# Designing a minibinder against an archaeal HEPN domain-containing protein

The surface covered by the binder was a largely helical face of a HEPN domain-containing protein from Archaea. One long target helix supplied most of it, with a nearby loop, another helix and a stretch of strand along the edges. The binder was a miniprotein of 68 residues. All structures here were computed, and the effects on binding were predictions made by evaluating modelled interfaces, with nothing measured.

Target sequence: MRLNVAPDNEKAKALVTIAKITLERLHESNVKKYPSNALIDYYDSIHKFLDAITCIEGIKIRGDGAHQQLIEYVCTEHLSDKEKIFLQDMREYRNRIYYEGFIIDFEYITSNSAYIEKIIKILTTTIERKIKGQNEKID

Starting binder sequence: SNKRYIKYLRQLRSNLKKYRSDGDGDDEDLSELMSAAKQDAYEFLRRAGDSDDEEFKQTVRELLEFLS

Backbone model:
């Protein structure tokens, strides 16, 4: 369920910093040995970037399927159907790792890492632009 | 490298300190952020113990003290 709340740029900044720390650790990790951990780190970082966007916009998404609805909302507003489908699949893989013991192939990571990094760049650029635009209004 | 980690960990501590001080978020949102930060900080605890980099070790210590 989508709710209107007060915009929260400071929460967004904290979420972005946490996600960047996770990504820095991922980029130094042995992905070939632990591809499931790499998927989880990528998805959890993206999820924090999606949360940061909704924090800046004053939107809170709650209830059953909140992760799915967050992807739907942000991709509709800031990305495209291609990213939406990809991130929903990524969410499904992450859930299968956690709840079903699914082991993702290292080839999934190598085949998709460039596209995942592109999505991350778009999201971080969007967040930076939104915060900068608000600072210019205040200043 | 430890230089980037030092930067990001200090930034995280600063962000969380400001967020708590401003008092605009609810307690549940703050608790979620603090828990996420703790998860990251504990992953650096072993690395700090193995490091000769005193600035890095101090940075991790300061974050953990803030989060405690």
């Amino acid at each position: 369920m989508r709710l209107n709340v007060a915009p929260d740029n400071e929460k967004a900044k904290a979420l972005v910093t946490i996600a960047k720390i996770t990504l820095e650790r991922l980029h130094e990790s042995n992905v070939k040995k632990y591809p499931s951990n790499a998927l989880i780190d990528y998805y959890d970082s993206i999820h924090k970037f999606l949360d940061a966007i909704t924090c800046i916009e004053g939107i809170k998404i709650r209830g059953d399927g909140a992760h799915q609805q967050l992807i739907e909302y942000v991709c509709t507003e800031h990305l495209s159907d291609k990213e939406k489908i990809f991130l929903q699949d990524m969410r499904e893989y992450r859930n299968r790792i956690y709840y079903e013991g699914f082991i993702i192939d290292f080839e999934y990571i190598t085949s998709n890492s460039a596209y995942i990094e592109k999505i991350i760049k778009i999201l971080t650029t969007t967040i930076e632009r939104k915060i900068k635009g608000q600072n210019e209004k205040i200043d | 490298s430890n230089k980037r980690y030092i930067k990001y960990l200090r930034q995280l501590r600063s962000n969380l300190k400001k967020y708590r001080s401003d008092g605009d978020g609810d307690d549940e949102d703050l608790s979620e952020l603090m828990s996420a930060a703790k998860q990251d900080a504990y992953e650096f605890l072993r690395r700090a113990g193995d490091s000769d980099d005193e600035e890095f070790k101090q940075t991790v210590r300061e974050l953990l003290e803030f989060l405690s």

Each candidate was made from the best design so far, called the template, and compared with it. Every replacement was in the binder. The starting design served as the first template, although it could not be placed on the target with confidence.

1. Lys18Gln removed a positive charge from the binder's first helix, where the lysine had no reliable contacts to describe. The candidate ranked about level with the template, which was kept. Its position on the target was just as uncertain, so the comparison said little about this site.

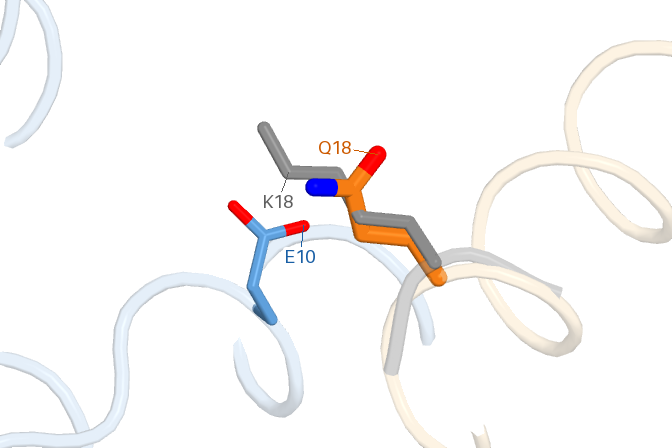
Lys18Gln near target Glu10, with the old side chain in gray, the new one in orange and target residues in blue. Throughout, dashed lines are the polar contacts of just the one model drawn; only those that persist from model to model count as bonds in the text.

2. Tyr19Glu exchanged the neighboring aromatic residue, whose partners were also undefined, for an acid. This candidate scored below the template and was dropped. With neither version settled on the target, no contact could account for the difference.

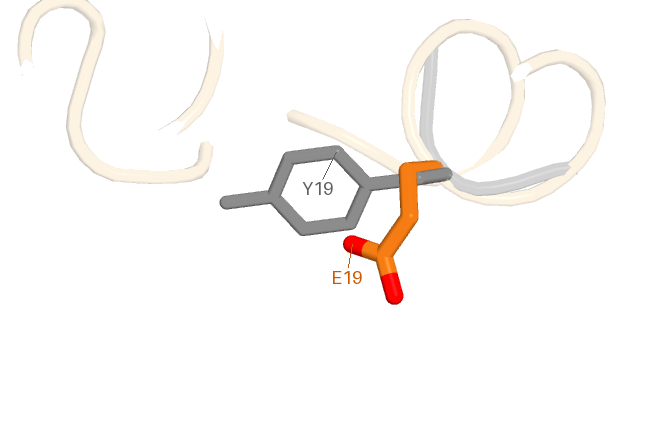
Tyr19Glu, with the old binder laid onto the new pose and no target residue close enough to draw.

3. Leu16Phe put a larger, rigid side chain into the first helix, again at a position with no dependable view of its contacts. The replacement was predicted to impair binding and was discarded. The placement stayed uncertain, leaving the cause unknown.

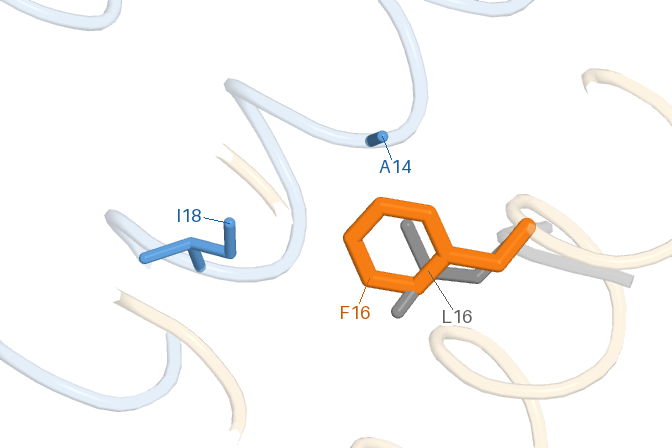
Leu16Phe beside target Ala14 and Ile18.

4. Arg47Phe replaced a charged residue in the binder's second helix, with no established target partner, by an aromatic one. The candidate ranked higher and became the template. The binder now adopted a credible pose, with Phe47 resting against target Arg25. A ring can lie along an arginine side chain, whereas another arginine would tend to repel it, which may explain the gain.

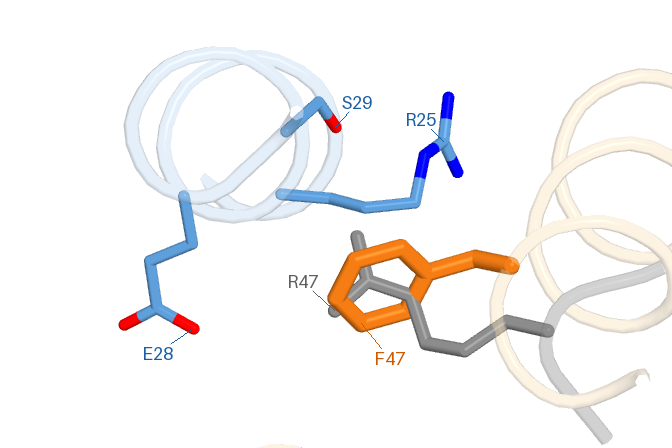
Arg47Phe with target Arg25, Glu28 and Ser29, the old binder laid onto the new pose.

5. Tyr8Leu + Leu9Thr changed adjacent residues in the first helix. Tyr8 had leaned on target Ile21, while Leu9 had made no consistent contact. The pair scored above the template, and both were carried forward. Leu8 lay against target Lys20, Ile21 and Glu24, whereas Thr9 only grazed Ile21. Binder Gln11 and Leu12 also came to rest on target Thr17, although binder Arg4 and Tyr5 lost polar links to target Glu28. A closer fit between the helices was a plausible cause, but neither replacement could be credited alone.

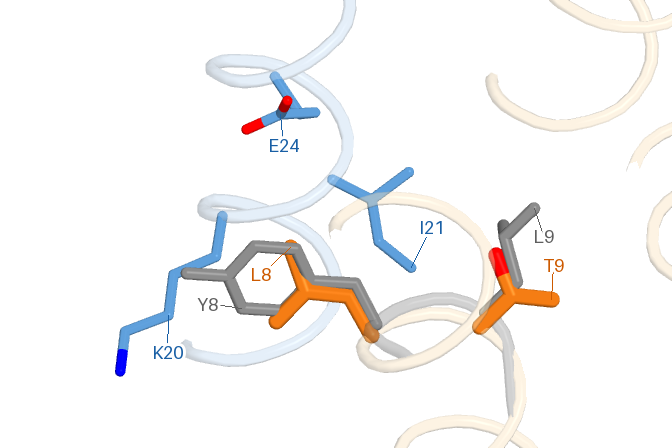
Tyr8Leu + Leu9Thr with target Lys20, Ile21 and Glu24, the old binder laid onto the new pose.

6. Leu8Glu placed an acid where leucine had touched target Lys20, Ile21 and Glu24. The candidate ranked far lower, so Leu8 stayed. The binder no longer had a well-defined position. Although Lys20 offered an opposite charge, the carboxylate probably suited neither the nonpolar Ile21 nor the acidic Glu24.

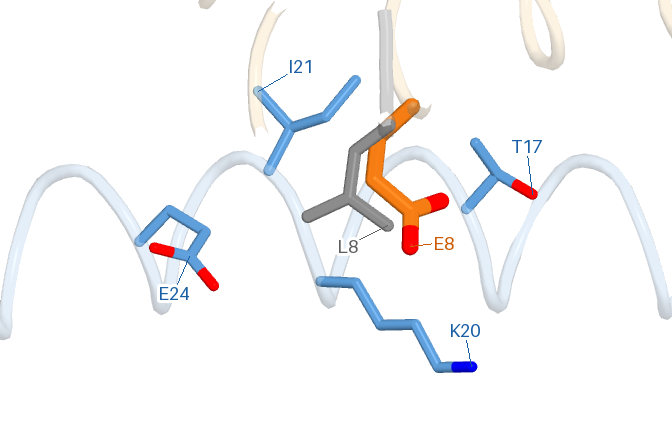
Leu8Glu among target Thr17, Lys20, Ile21 and Glu24.

7. Ala37Ile enlarged a second-helix residue that had only brushed target Ile18. It ranked worse and was set aside. Ile37 found no lasting contact, and binder Asp29 lost its salt bridge to target Lys11, while binder Asp40 gained one to target Lys48. The branched side chain may have shifted the helix without adding useful packing of its own.

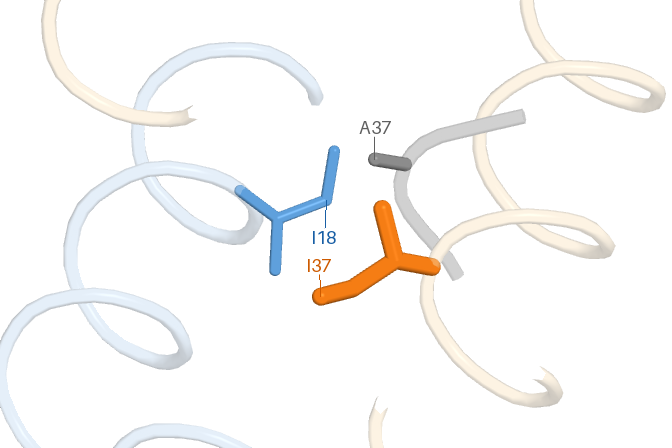
Ala37Ile near target Ile18.

8. Ala36Leu enlarged the preceding alanine, which had been in slight contact with target Ile18 and Lys48. This replacement was predicted to improve binding and entered the template. Leu36 packed against both residues, though binder Asp29 lost a salt bridge to target Lys60. Leucine probably filled the space between the isoleucine and the hydrocarbon stem of the lysine. Set beside the previous candidate, it showed how differently adjacent helix positions could respond to added bulk.

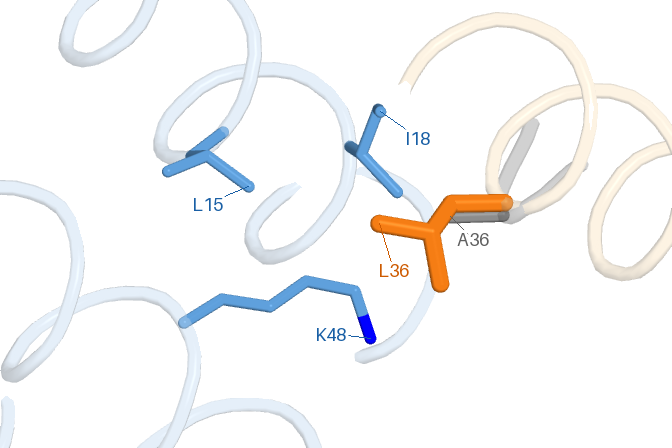
Ala36Leu with target Leu15, Ile18 and Lys48.

9. Ser51Lys added a positive charge in a binder loop, where serine had no regular contact with the target. The ranking was essentially unchanged, and the template kept Ser51. The lysine also stayed clear of the target, which probably explained the lack of effect, despite some rearranged contacts at binder Tyr5 and Phe44.

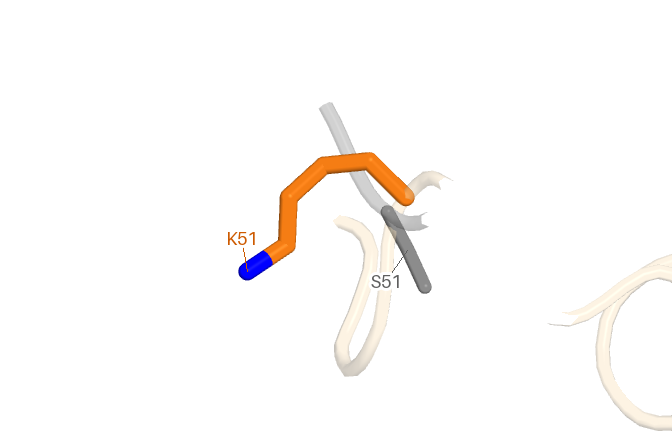
Ser51Lys, with no target residue close enough to draw.

10. Glu32Lys reversed the charge of a second-helix residue that had formed a salt bridge with target Lys11. The candidate scored far below the template and was rejected. It could no longer be positioned reliably. The likely reason was that an attraction had become a repulsion between lysines.

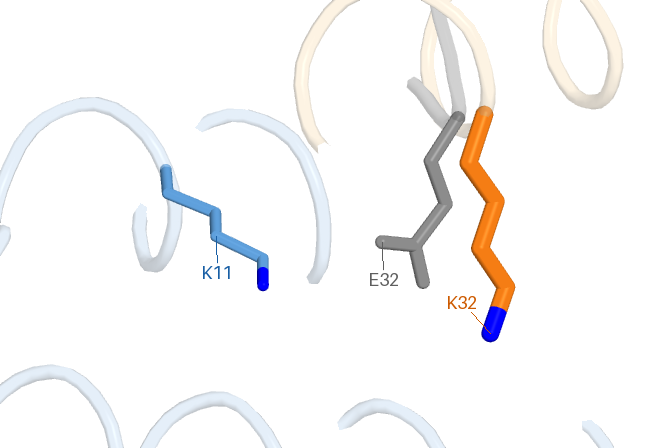
Glu32Lys near target Lys11.

11. Glu32Leu substituted a neutral, nonpolar side chain for the same partner of target Lys11. It ranked lower, and Glu32 was retained. Leu32 made no persistent contact, and binder Tyr19 stopped packing against target Asp8, although binder Lys18 gained a salt bridge to target Glu10. Removing the charge cost less than reversing it, consistent with a useful attraction at position 32.

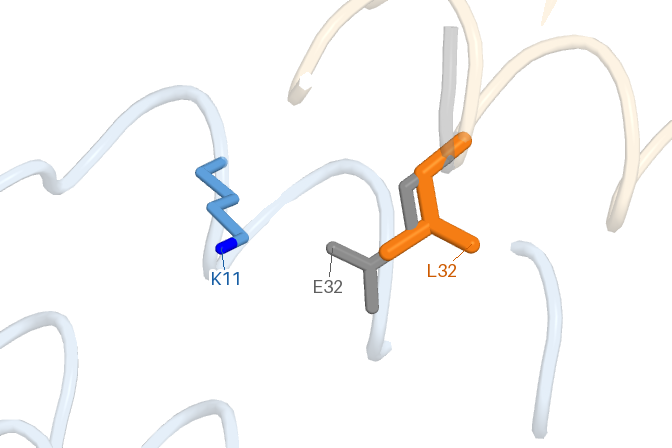
Glu32Leu near target Lys11.

12. Phe44Leu reduced a second-helix side chain that had spanned target Ile21, Glu24 and Arg25. The candidate ranked far better and took over as the template. Leu44 touched only Ile21, while binder Tyr5 moved off Ile21 to lie against target Glu24 and Arg25 and hydrogen bond to the Glu24 backbone. The phenyl ring may have crowded this part of the interface, so that a smaller residue let its neighbors fit better despite touching less of the target itself.

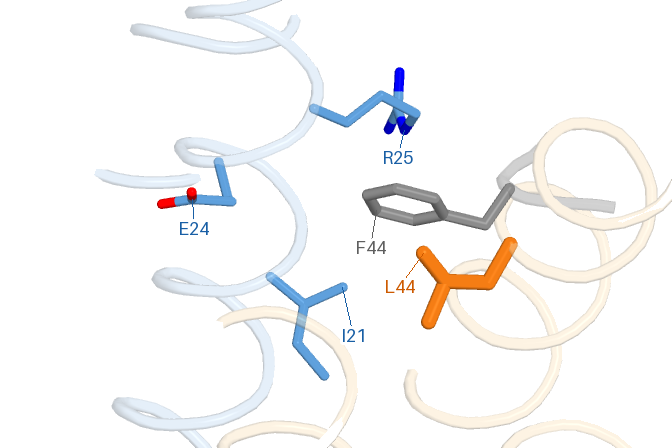
Phe44Leu with target Ile21, Glu24 and Arg25.

13. Lys18Asn shortened and neutralized a side chain that, in this template, rested on target Glu10. Predicted binding was impaired, and the lysine stayed. Asn18 scarcely reached Glu10, and a new salt bridge between binder Asp26 and target Lys60 did not compensate. Shorter reach or asparagine's weak preference for helices could have been responsible. The longer glutamine had made no difference earlier, though in a design whose pose was uncertain.

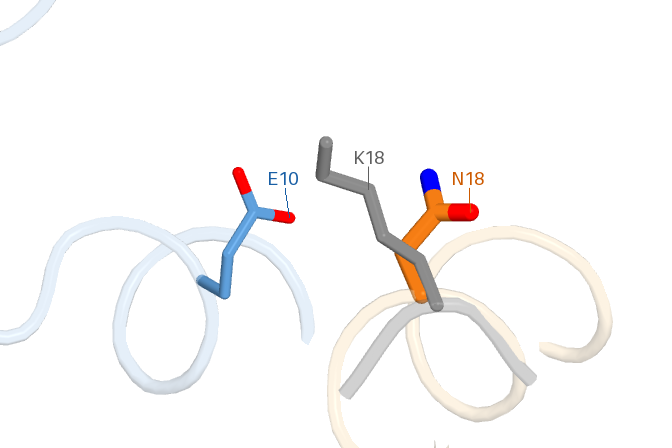
Lys18Asn near target Glu10.

14. Asn15Asp + Glu32Asp altered both helices. Asn15 had packed on target Ala14 and hydrogen bonded to target Thr17, while Glu32 had paired with target Lys11 and sat near the like charge of target Asp51. The combination scored below the template and was not kept. Asp15 preserved the asparagine's contacts and added target Lys13, but Asp32 had no stable partner, and binder Tyr19 lost its hydrogen bond to target Asp8. Aspartate may have been too short to reach Lys11, in keeping with the other results at position 32, although the two replacements were not separated.

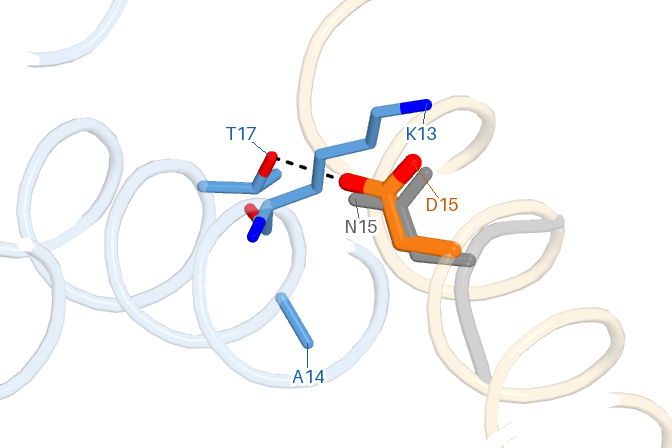
Asn15Asp with target Lys13, Ala14 and Thr17.

15. Tyr5Leu removed a first-helix ring that had lain across target Glu24, Arg25 and Glu28, with hydrogen bonds to Glu28 and the Glu24 backbone. The candidate ranked higher and was adopted as the template. Leu5 settled against target Ile21 and Glu24, and binder Phe47 now lay against target Arg25 and Glu28. Leucine apparently added to the nonpolar cluster around Ile21 and left room for Phe47, which may have outweighed the lost hydrogen bonds.

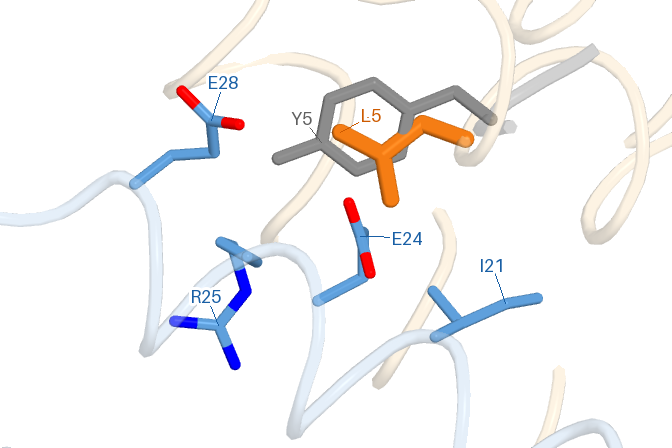
Tyr5Leu with target Ile21, Glu24, Arg25 and Glu28.

16. Lys18Arg kept the positive charge of a residue that now both touched target Glu10 and formed a salt bridge with it. The candidate scored about the same as the template, which remained in place. Arg18 made only glancing contact with Glu10, so that salt bridge seemed dispensable. Since asparagine had made similarly faint contact and fared worse, a long, helix-friendly side chain may have mattered more than the pairing itself.

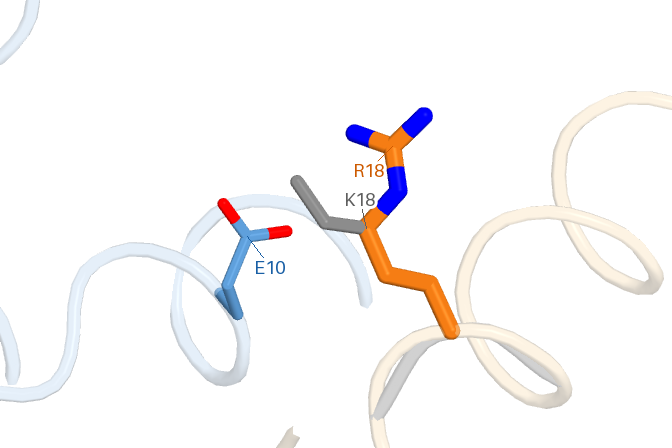
Lys18Arg near target Glu10.

17. Lys18Arg + Glu43Gln combined that replacement of the partner of target Glu10 with the neutralization of a second-helix glutamate that lay against target Arg25. There was no appreciable change in rank, and neither replacement was carried forward. Arg18 again only skimmed Glu10, while Gln43 kept the contact with Arg25 and added a hydrogen bond to it. Because Lys18Arg alone had been neutral, position 43 appeared not to need its charge.

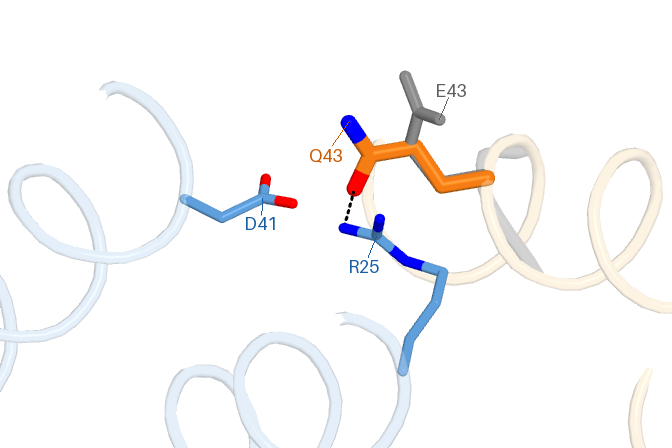
Glu43Gln with target Arg25 and Asp41.

18. Tyr19Phe + Leu36Ala removed a hydroxyl group and restored an original alanine. Tyr19 had hydrogen bonded to target Asp8 and packed against Asp8, Glu10 and Lys11, while Leu36 had touched target Ile18 and Lys48. The candidate ranked worse, leaving the template unchanged. Phe19 kept Glu10 and Lys11 but lost Asp8, and Ala36 kept only Ile18. Alanine at position 36 had already ranked below leucine in an earlier template, so it might explain the drop, and the value of the hydroxyl remained unresolved.

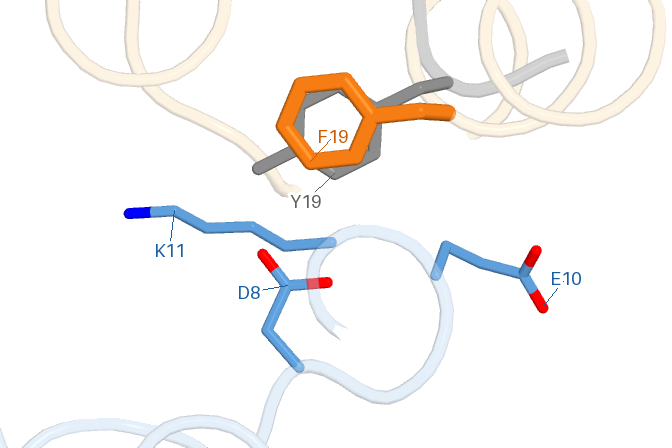
Tyr19Phe with target Asp8, Glu10 and Lys11.

The best design overall was candidate 15, which carried Tyr5Leu + Tyr8Leu + Leu9Thr + Ala36Leu + Phe44Leu + Arg47Phe. It ranked far higher than the starting design, and its interface was predicted with confidence.

Final binder sequence: SNKRLIKLTRQLRSNLKKYRSDGDGDDEDLSELMSLAKQDAYELLRFAGDSDDEEFKQTVRELLEFLS

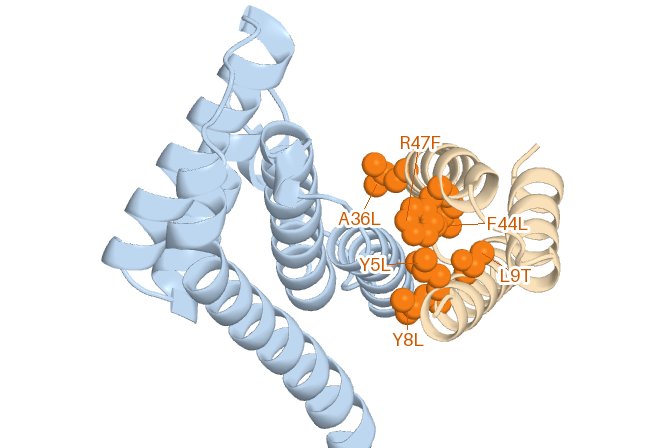
The whole final complex, with the target in pale blue, the binder in pale orange and the side chains that differ from the start as orange spheres.

At the center of this surface, the predictions favored medium-sized nonpolar side chains. Binder Leu5, Leu8, Leu12 and Leu44 gathered around target Ile21, and binder Leu36 covered target Ile18 and Lys48. Leucine ranked above the original aromatic residues at positions 5 and 44, while at one end of the interface phenylalanine was preferred to arginine at position 47, facing target Arg25.

At the other end, the predictions favored an acid long enough to reach target Lys11, supplied by binder Glu32. Binder Asp29 and Glu28 also paired with target Lys60 and Arg62 respectively, and binder Leu33 packed on target Lys11, Ala14 and Leu15, though these three binder positions were never varied. Tyrosine remained the best-supported choice at position 19, beside target Asp8. There was more latitude for lysine or arginine at position 18, glutamate or glutamine at position 43, and serine or lysine at position 51.

The predictions argued most strongly against an acid at binder position 8, a positive charge at position 32 and a bulky ring at position 44. They also disfavored leucine at position 32, isoleucine at position 37 and asparagine at position 18.